The target is the delta subunit of ATP synthase from Streptococcus.

Target sequence: MNKKTQALIEQYSKSLVEVAIEHKIVEKIQQEVAALIDIFETSELEGVLSSLAVSHDEKQHFVKTLQTSCSTYLVNFLEVIVQNEREALLYPILKSVDQELIKVNGQYPIQITTAVALSPEQKERLFDIAKTKLALPNGQLVEHIDPSIVGGFVVNANNKVIDASVRNQLHQFKMKLK

Starting binder: MDRRRRRRRRRRRRRRVRQRIRNLEVREEVLEILLELLERLARRSTDRQDREAFRVMRERVSANLKQIKKLLKAIR

Structure prediction before any mutation:
Amino acid sequence: MNKKTQALIEQYSKSLVEVAIEHKIVEKIQQEVAALIDIFETSELEGVLSSLAVSHDEKQHFVKTLQTSCSTYLVNFLEVIVQNEREALLYPILKSVDQELIKVNGQYPIQITTAVALSPEQKERLFDIAKTKLALPNGQLVEHIDPSIVGGFVVNANNKVIDASVRNQLHQFKMKLK
Amino acid sequence: MDRRRRRRRRRRRRRRVRQRIRNLEVREEVLEILLELLERLARRSTDRQDREAFRVMRERVSANLKQIKKLLKAIR
């Protein structure tokens, strides 16, 4: 992706983020943007919107369909994208908006890895501890199961790692032996 | 005291469920339109690589559409 295209993506994404903050609808826009991202990631829509074999009218039809579950603010934003014929950039623009809104809300993903599935109560307790230790009170739980850690847990969020796994403890113990 | 909090939680949950259904219905519609478009693109393309790419994309979209239809059937 070239620098001019990246600058356009940032320009569009900042515009929607500013509207969301100004009108105090950050959570609503974030939910709507996340739903659109999910449609892109579970379909071939990005490839279609980027293809020269697809007419602008055909691309516009898809963007109009996406609007049916969007608030007026997001509809207006999507109409600007269509008017400027920037449908090929729509997915990267939405990804950029999501990342910026995460920062505004502090809703960083908190990735918790365990060797086996946790009970709902264990999960909630560990998640609460992770939110406190990482200072991410609005963080969002993402669970992973990886038997190779043997036991314990690993928490990864916002470039911070807490590795309290049995694997790590065994490794540290081995480092102490001659 | 706890009754008010429980009523608000139930209303929020129902709203979230209805929104998830609407989002899945939009996804279903997008996938249906995309299937028709990919078939048309495959027919009108003269490039063999493009025809193959559109056919592969159509197969992926069809599989995703089947999954969405199953999920909507289970929720409704």
């Amino acid at each position: 992706m070239n620098k001019k295209t990246q600058a356009l993506i940032e320009q569009y994404s900042k515009s929607l983020v500013e509207v969301a903050i100004e009108h105090k609808i950050v959570e609503k826009i974030q939910q709507e943007v996340a739903a659109l991202i999910d449609i892109f990631e579970t379909s071939e829509l990005e490839g279609v919107l980027s293809s020269l074999a697809v007419s602008h009218d055909e691309k516009q039809h898809f963007v109009k369909t996406l609007q049916t579950s969007c608030s007026t603010y997001l509809v207006n934003f999507l109409e600007v994208i269509v008017q400027n014929e920037r449908e090929a950039l729509l997915y990267p623009i939405l990804k950029s908006v999501d990342q910026e809104l995460i920062k505004v809300n502090g809703q960083y993903p908190i990735q918790i890895t365990t060797a086996v599935a946790l009970s709902p109560e264990q999960k909630e307790r560990l998640f609460d501890i992770a939110k406190t230790k990482l200072a991410l009170p609005n963080g969002q739980l993402v669970e992973h199961i990886d038997p190779s850690i043997v036991g314990g847990f690993v928490v990864n969020a916002n470039n911070k790692v807490i590795d309290a796994s049995v694997r790590n403890q065994l490794h540290q113990f081995k480092m102490k032996l001659k | 005291m706890d009754r008010r909090r429980r009523r608000r939680r139930r209303r929020r949950r129902r709203r979230r469920v209805r929104q998830r259904i609407r989002n899945l219905e939009v996804r279903e519609e997008v996938l249906e339109i995309l299937l028709e478009l990919l078939e048309r693109l495959a027919r009108r393309s003269t490039d063999r690589q493009d025809r193959e790419a559109f056919r592969v994309m159509r197969e992926r979209v069809s599989a995703n559409l089947k999954q969405i239809k199953k999920l909507l059937k289970a929720i409704r």

All structures and binding effects described here come from computer prediction, and none has been measured.

The first mutant combines p.Arg27Ala and p.Met57Leu. Arg27, in the binder's first helix, forms a salt bridge with target Asp38, lies against Ile39 and hydrogen-bonds to Thr42. Met57, in the second helix, rests on target Glu44. There is reason to expect that the pair makes binding weaker. No reliable pose emerges, but alanine cannot supply arginine's charge or reach, which makes it the likelier cause.

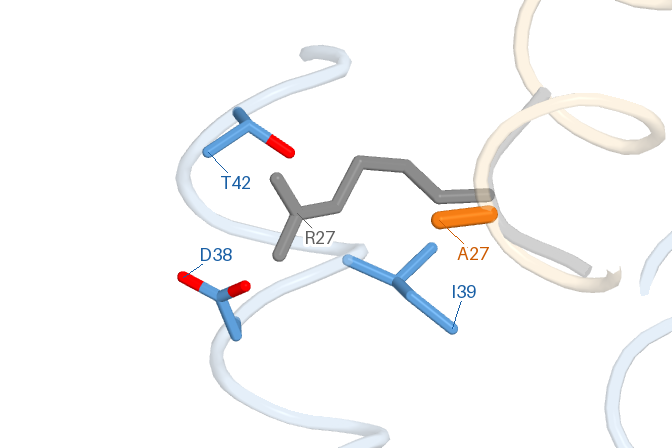
The change p.Arg27Ala beside target Asp38, Ile39 and Thr42, with the old side chain gray, the new one orange and target residues blue. Dashes in these pictures mark polar contacts in a single prediction; a bond that most other predictions lack is treated as absent in the text.

Two first-helix changes follow, p.Val30Leu and p.Leu37Met. Binder Val30 touches target Ile39 and Thr65, while Leu37 meets Val54, Glu58 and Phe62. What the pair does, in the prediction, is reduce binding sharply. The binder's placement becomes uncertain. Both replacements remain hydrophobic, so shape may be the difficulty, though neither can be blamed individually.

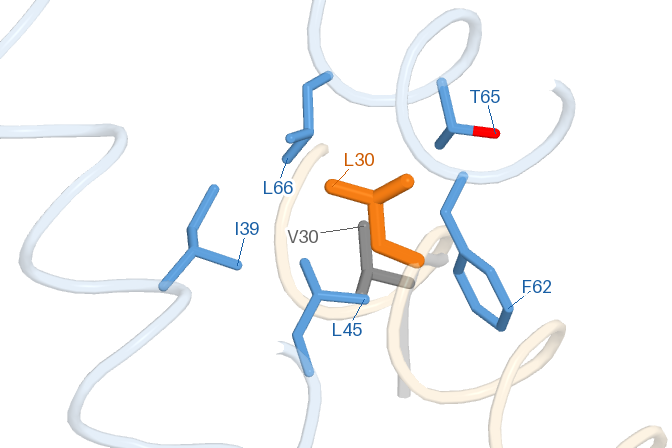
The change p.Val30Leu, overlaid on the earlier pose, near target Ile39, Leu45, Phe62, Thr65 and Leu66.

In p.Asn23Ser with p.Leu31Ile, the binder's asparagine grazes target Ala35 and Ser69, and its leucine rests on Ser43. With these changes, the binder is expected to bind less tightly. Ser23 keeps only a faint contact with Ala35, and Ile31 just brushes Thr42 and Ser43. The shorter serine may reach the target less well. The starting binder remains the working design.

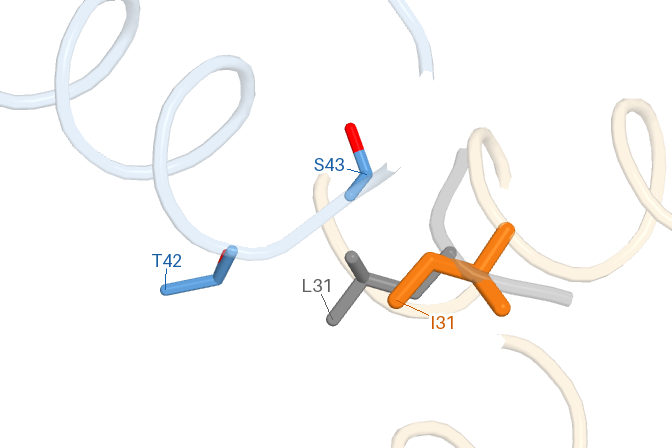
The change p.Leu31Ile beside target Thr42 and Ser43.

The next mutant carries p.Leu41Met and p.Arg60Met. Binder Leu41 contacts Ala53 in a target loop, and Arg60, on the second helix, pairs with target Glu44. This variant is predicted to be strongly affinity-lowering. It yields no dependable pose. Methionine cannot form a salt bridge, so an unpartnered Glu44 is a plausible cause, although the change at 41 may contribute.

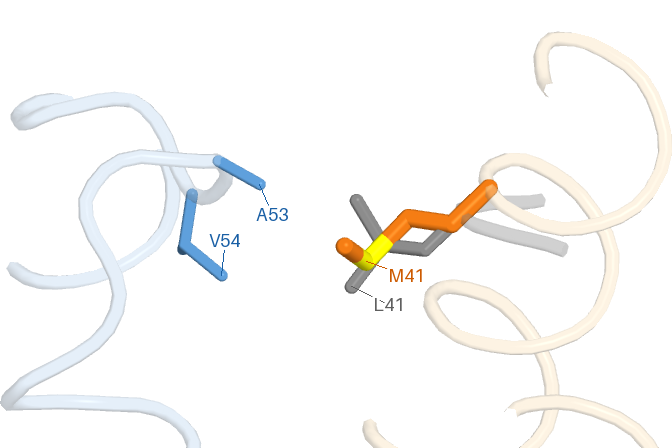
The change p.Leu41Met beside target Ala53 and Val54.

Three changes come together in p.Leu31Asn, p.Ile33Met and p.Leu38Phe. Binder Leu31 touches target Ser43, Ile33 lies against His61, Phe62 and Thr65, and Leu38 has no consistent partner. There is reason to expect stronger binding from this combination. Phe38 reaches target Glu44 and Val48, Met33 keeps all its predecessor's partners, and Asn31 only skims Ser43. Nearby, binder Val30 trades Thr65 for Leu45, Leu37 trades Val54 for Val48, and Arg27 loses its hydrogen bond to Thr42. The aromatic ring may help by covering more surface, but its share is not isolated. All three changes enter the working design.

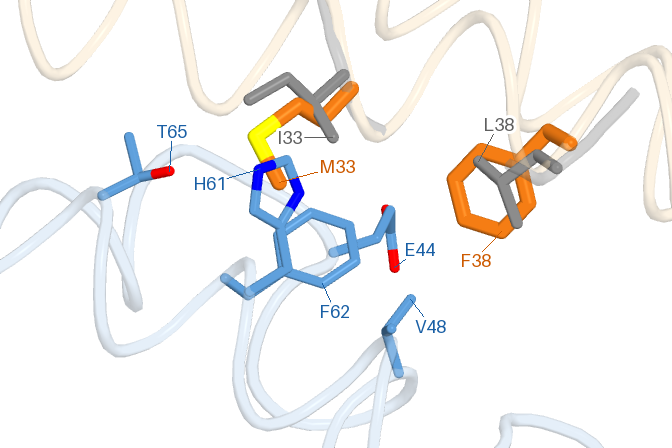
The changes p.Ile33Met and p.Leu38Phe with target Glu44, Val48, His61, Phe62 and Thr65.

Earlier in the first helix come p.Gln19Arg and p.Val26Leu. Binder Gln19 makes no lasting contact, whereas Val26 sits against target Ile39 and Leu66. The predicted effect is to boost binding. Leu26 keeps both partners and adds Thr65, while Arg19 only brushes target Gln31. Binder Met57 gains contact with Glu44, and Val30 leaves Leu45. Leucine's extra length probably fills this largely nonpolar patch better. Both changes are carried forward.

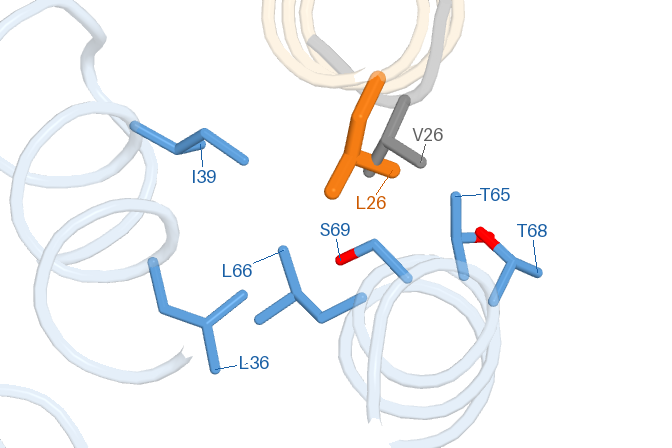
The change p.Val26Leu among target Leu36, Ile39, Thr65, Leu66, Thr68 and Ser69.

The pair p.Leu34Glu and p.Arg40Met alters a binder leucine nestled against target Leu45, Val48 and Phe62, and an arginine paired with Glu58. The binder is expected to bind about as tightly as the working design. Glu34 retains Phe62 and hydrogen-bonds to Ser43 and the backbone of Glu44 and Leu45. Met40 scarcely reaches Glu58, but binder Arg44 picks up a salt bridge to it. These polar contacts may offset what is lost. Neither change is kept.

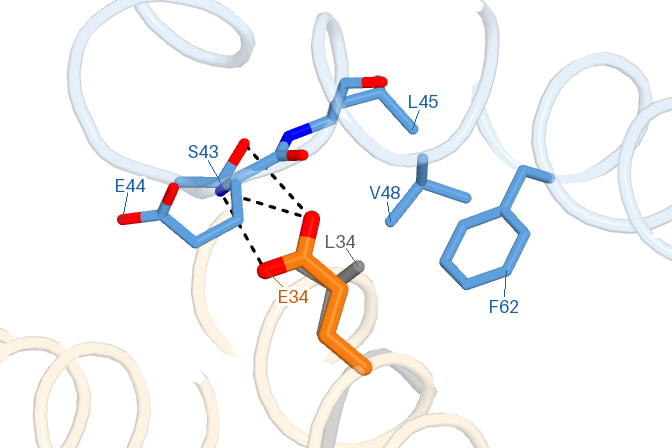
The change p.Leu34Glu with target Ser43, Glu44, Leu45, Val48 and Phe62.

Next, p.Leu26Val removes the leucine touching target Ile39, Thr65 and Leu66, and p.Asn31Tyr replaces the asparagine skimming Ser43. The variant is classed as affinity-lowering in the prediction. Val26 contacts Leu66 and Thr68 but misses Ile39 and Thr65. Tyr31 hydrogen-bonds to the side chain and backbone of Thr42 and leans on Ser43. Poorer packing at 26 may outweigh those additions, though tyrosine could carry a cost of its own.

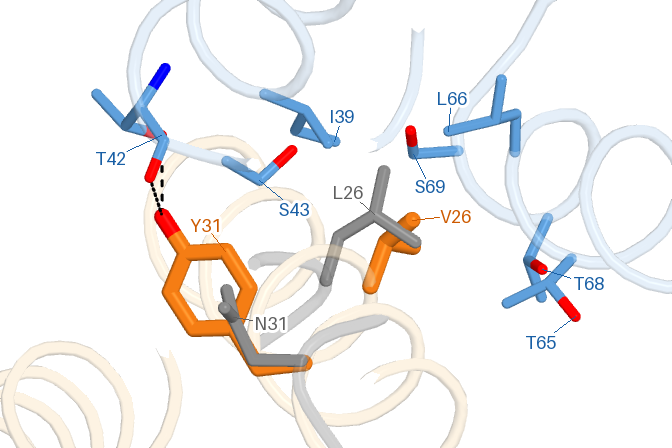
The changes p.Leu26Val and p.Asn31Tyr near target Ile39, Thr42, Ser43, Thr65 and Leu66.

Another mutant joins p.Leu26Ile to p.Val30Arg. The original residues lie one helical turn apart, and both touch target Ile39, with Leu26 also meeting Thr65 and Leu66. There is reason to expect much weaker binding. The complex cannot be modelled with confidence. A long, charged arginine probably suits the nonpolar site at 30 poorly, and isoleucine, branched near the backbone like valine, may not reproduce leucine's fit.

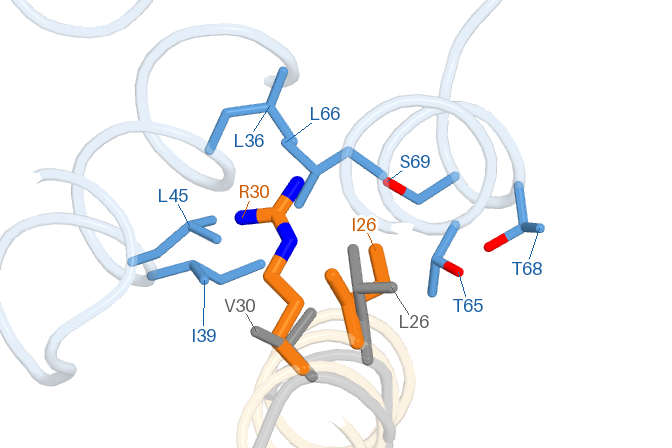
The changes p.Val30Arg and p.Leu26Ile, overlaid on the earlier pose, near target Ile39, Leu45, Thr65 and Leu66.

The changes p.Leu34His and p.Phe38Glu replace two binder residues that share target Val48. Leu34 also touches Leu45 and Phe62, and Phe38 touches Glu44. Their computed effect is to leave binding essentially as it was. His34 lies against Glu44, Val48 and Phe62 and hydrogen-bonds to the Ser43 backbone, while Glu38 finds no stable partner. Binder Val30 gains Phe62, and Asn31 bonds to the Thr42 backbone. Such gains may compensate, so the phenylalanine appears dispensable in this setting. The working design is unchanged.

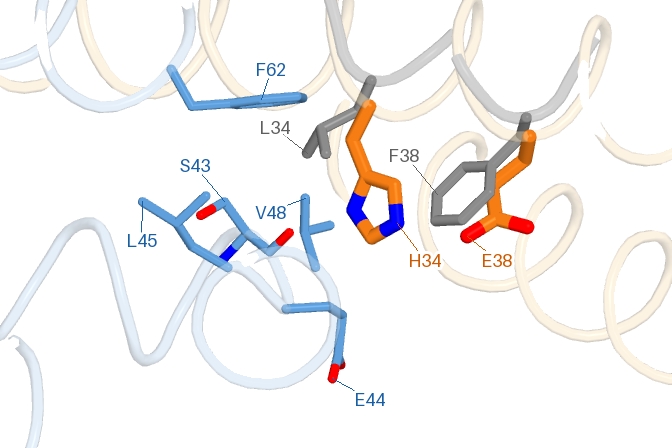
The changes p.Leu34His and p.Phe38Glu with target Ser43, Glu44, Leu45, Val48 and Phe62.

A triple mutant brings p.Asn31Gln, p.Met57Val and p.Arg60Leu. Binder Asn31 lightly touches target Ser43, Met57 rests on Glu44, and Arg60 forms a salt bridge with that same glutamate. With these changes, the binder is expected to bind far less tightly. Gln31 gains a hydrogen bond to the Thr42 backbone, but binder Asn64 loses its own. Val57 hardly reaches Glu44, and Leu60 disengages. The second helix appears to lose its hold, and again a large predicted drop accompanies removal of Arg60.

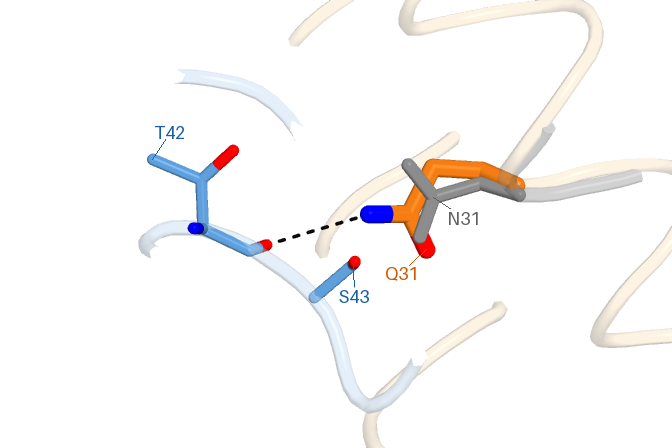
The change p.Asn31Gln beside target Thr42 and Ser43.

In p.Glu29Gln with p.Met33Gln, both original binder residues touch target Thr65, and the methionine also meets His61 and Phe62. This variant is predicted to be affinity-enhancing. Gln29 stays against Thr65, while Gln33 contacts Phe62 and Thr65 and hydrogen-bonds to the latter. Farther along, binder Leu37 gains Glu58, and Leu41 and Arg44 engage Ala53. Glutamine may suit position 33 because its methylene groups can pack while its amide satisfies the threonine, although removing the charge at 29 could also help. Both changes join the working design.

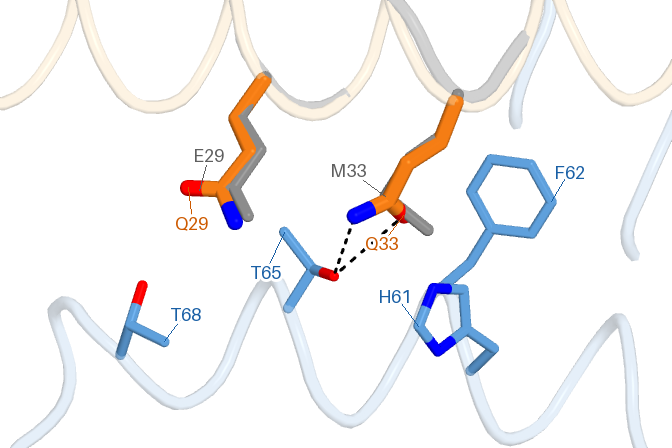
The changes p.Met33Gln and p.Glu29Gln with target His61, Phe62, Thr65 and Thr68.

The next pair is p.Asn23Gln and p.Ser62Ile. Binder Asn23 only grazes target Ala35, and Ser62, in the second helix, has no regular contact. There is reason to expect that this makes binding stronger. Gln23 settles against Ala35 and hydrogen-bonds to its backbone and to Asp38, while Ile62 remains off the interface. Binder Leu34 gains Glu44, and Arg27 lacks a hydrogen bond to Thr42. One extra methylene probably brings the amide at 23 within bonding distance, though an indirect effect of Ile62 is possible. Both are retained.

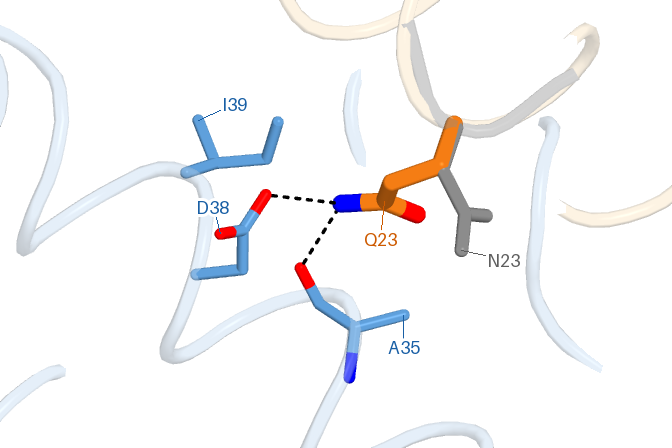
The change p.Asn23Gln, with the old binder overlaid on the new pose, beside target Ala35, Asp38 and Ile39.

The changes p.Gln23Thr and p.Asn64His each replace a hydrogen-bonding amide on the binder. Gln23 bonds to target Ala35 and Asp38, and Asn64 to the Thr42 backbone. Together they are predicted to reduce binding. Thr23 merely brushes Asp38, and His64 sits loosely by Thr42 and Glu44. Arg27 recovers its bond to Thr42, which apparently does not make up for the losses.

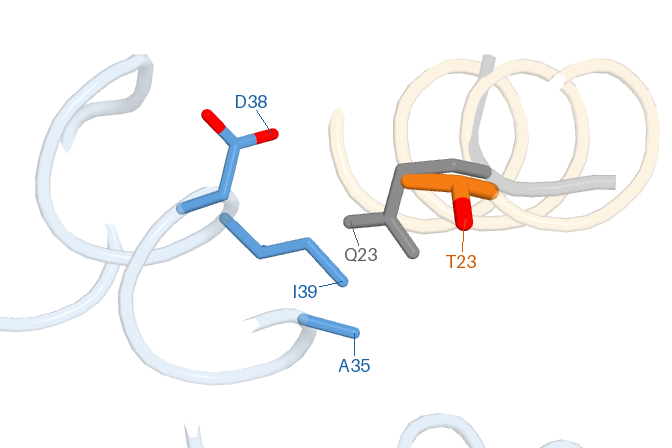
The change p.Gln23Thr beside target Ala35, Asp38 and Ile39.

The same changes, p.Gln23Thr and p.Asn64His, now appear with p.Glu59Arg, at a second-helix position with no persistent target contact. The binder is again expected to bind less tightly than the working design. Thr23 grazes target Asp38 and Ile39, His64 remains loosely placed, and Arg59 finds no partner. Reversing a charge away from the interface does not seem to replace the missing hydrogen bonds.

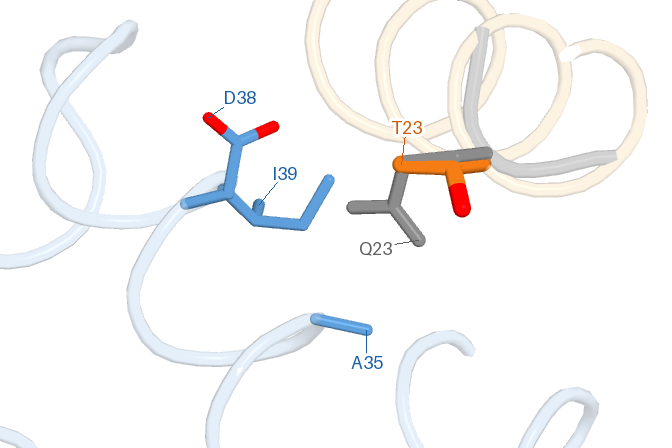
The change p.Gln23Thr in this mutant, with target Ala35, Asp38 and Ile39.

Three binder arginines are replaced in p.Arg9Gln, p.Arg27Gln and p.Arg44Leu. Arg9 has no steady partner. Arg27 pairs with target Asp38 and touches Ile39 and Thr42, while Arg44 pairs with Glu58 and bonds to the Ala53 backbone. The prediction marks this variant as affinity-lowering. Gln27 keeps Ile39 and a hydrogen bond to Asp38, Gln9 and Leu44 make no lasting contact, and binder Leu41 slips off Ala53. Losing salt bridges at both ends of the interface is the likely reason.

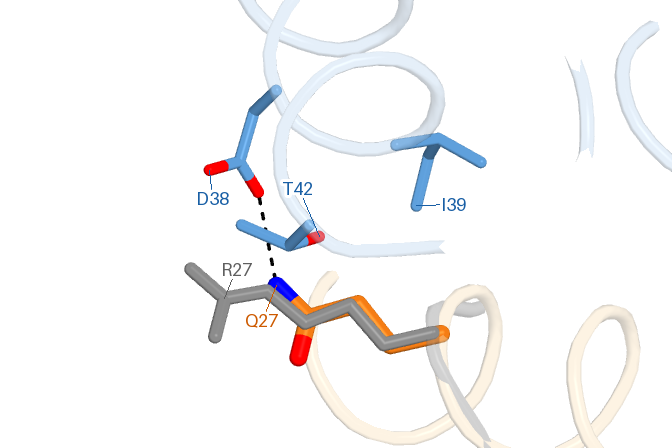
The change p.Arg27Gln beside target Asp38, Ile39 and Thr42.

On the second helix, p.Met57Leu and p.Asn64His alter the residue resting on target Glu44 and the one bonded to the Thr42 backbone. There is reason to expect binding to be neither stronger nor weaker. Leu57 preserves the Glu44 contact, while His64 only skims Thr42 and Glu44. The hydrogen bond at 64 thus seems expendable, which points to p.Gln23Thr as the main cost in the mutants that paired it with His64. These changes are not adopted.

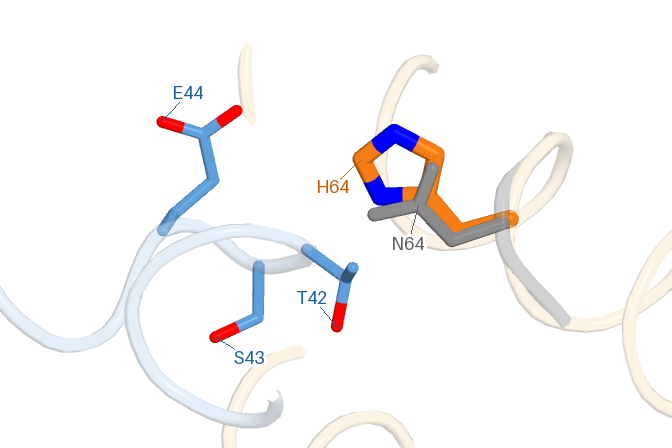
The change p.Asn64His beside target Thr42, Ser43 and Glu44.

Another mutant combines p.Arg3Pro, near the binder's N terminus and without a target partner, with p.Met57Leu, at the Glu44 contact. What this does, by prediction, is leave binding about where it was. Pro3 stays clear of the target, and Leu57 again rests on Glu44. Proline is often tolerated in a helix's first turn. Leucine's apparent harmlessness at 57 also supports p.Arg27Ala as the cause of the first mutant's predicted decline. The working design stands.

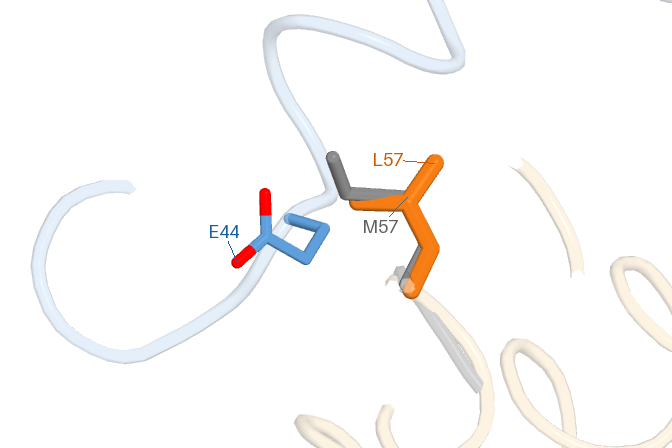
The change p.Met57Leu beside target Glu44.

The best design overall carries p.Gln19Arg, p.Asn23Gln, p.Val26Leu, p.Glu29Gln, p.Leu31Asn, p.Ile33Gln, p.Leu38Phe and p.Ser62Ile relative to the start. Its interface is modelled with confidence, and it is predicted to bind far better than the starting binder.

Final sequence: MDRRRRRRRRRRRRRRVRRRIRQLELREQVNEQLLELFERLARRSTDRQDREAFRVMRERVIANLKQIKKLLKAIR

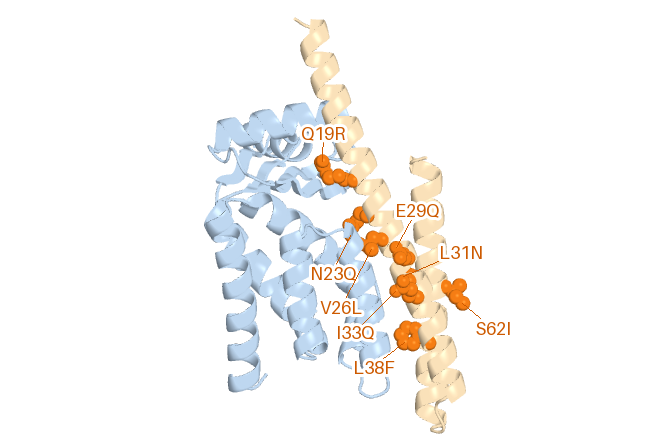
The whole final complex, with the target pale blue, the binder pale orange and side chains that differ from the start as orange spheres.

For this target, the predictions favor a helix with a nonpolar stripe, flanked by arginines and supported by a second helix. Binder Leu26 and Val30 cover target Ile39, while Leu34 and Leu37 meet Val48 and Phe62. Arg27 pairs with target Asp38, Arg40 and Arg44 with Glu58, and Arg60 with Glu44. Glutamine is favored at binder position 23, where it reaches Ala35 and Asp38, and at 33, where it both packs and bonds to Thr65. Positions 34, 38, 40 and 64 accept alternatives in the combinations tried, and 57 takes methionine or leucine.

Since the changes all come in groups, the cautions are inferences. The predictions argue against removing arginine at 27 or 60, enlarging Val30, putting valine or isoleucine at 26, and using serine or threonine at 23. They also give no support to adding hydrogen bonds at 31 at the expense of packing or salt bridges elsewhere.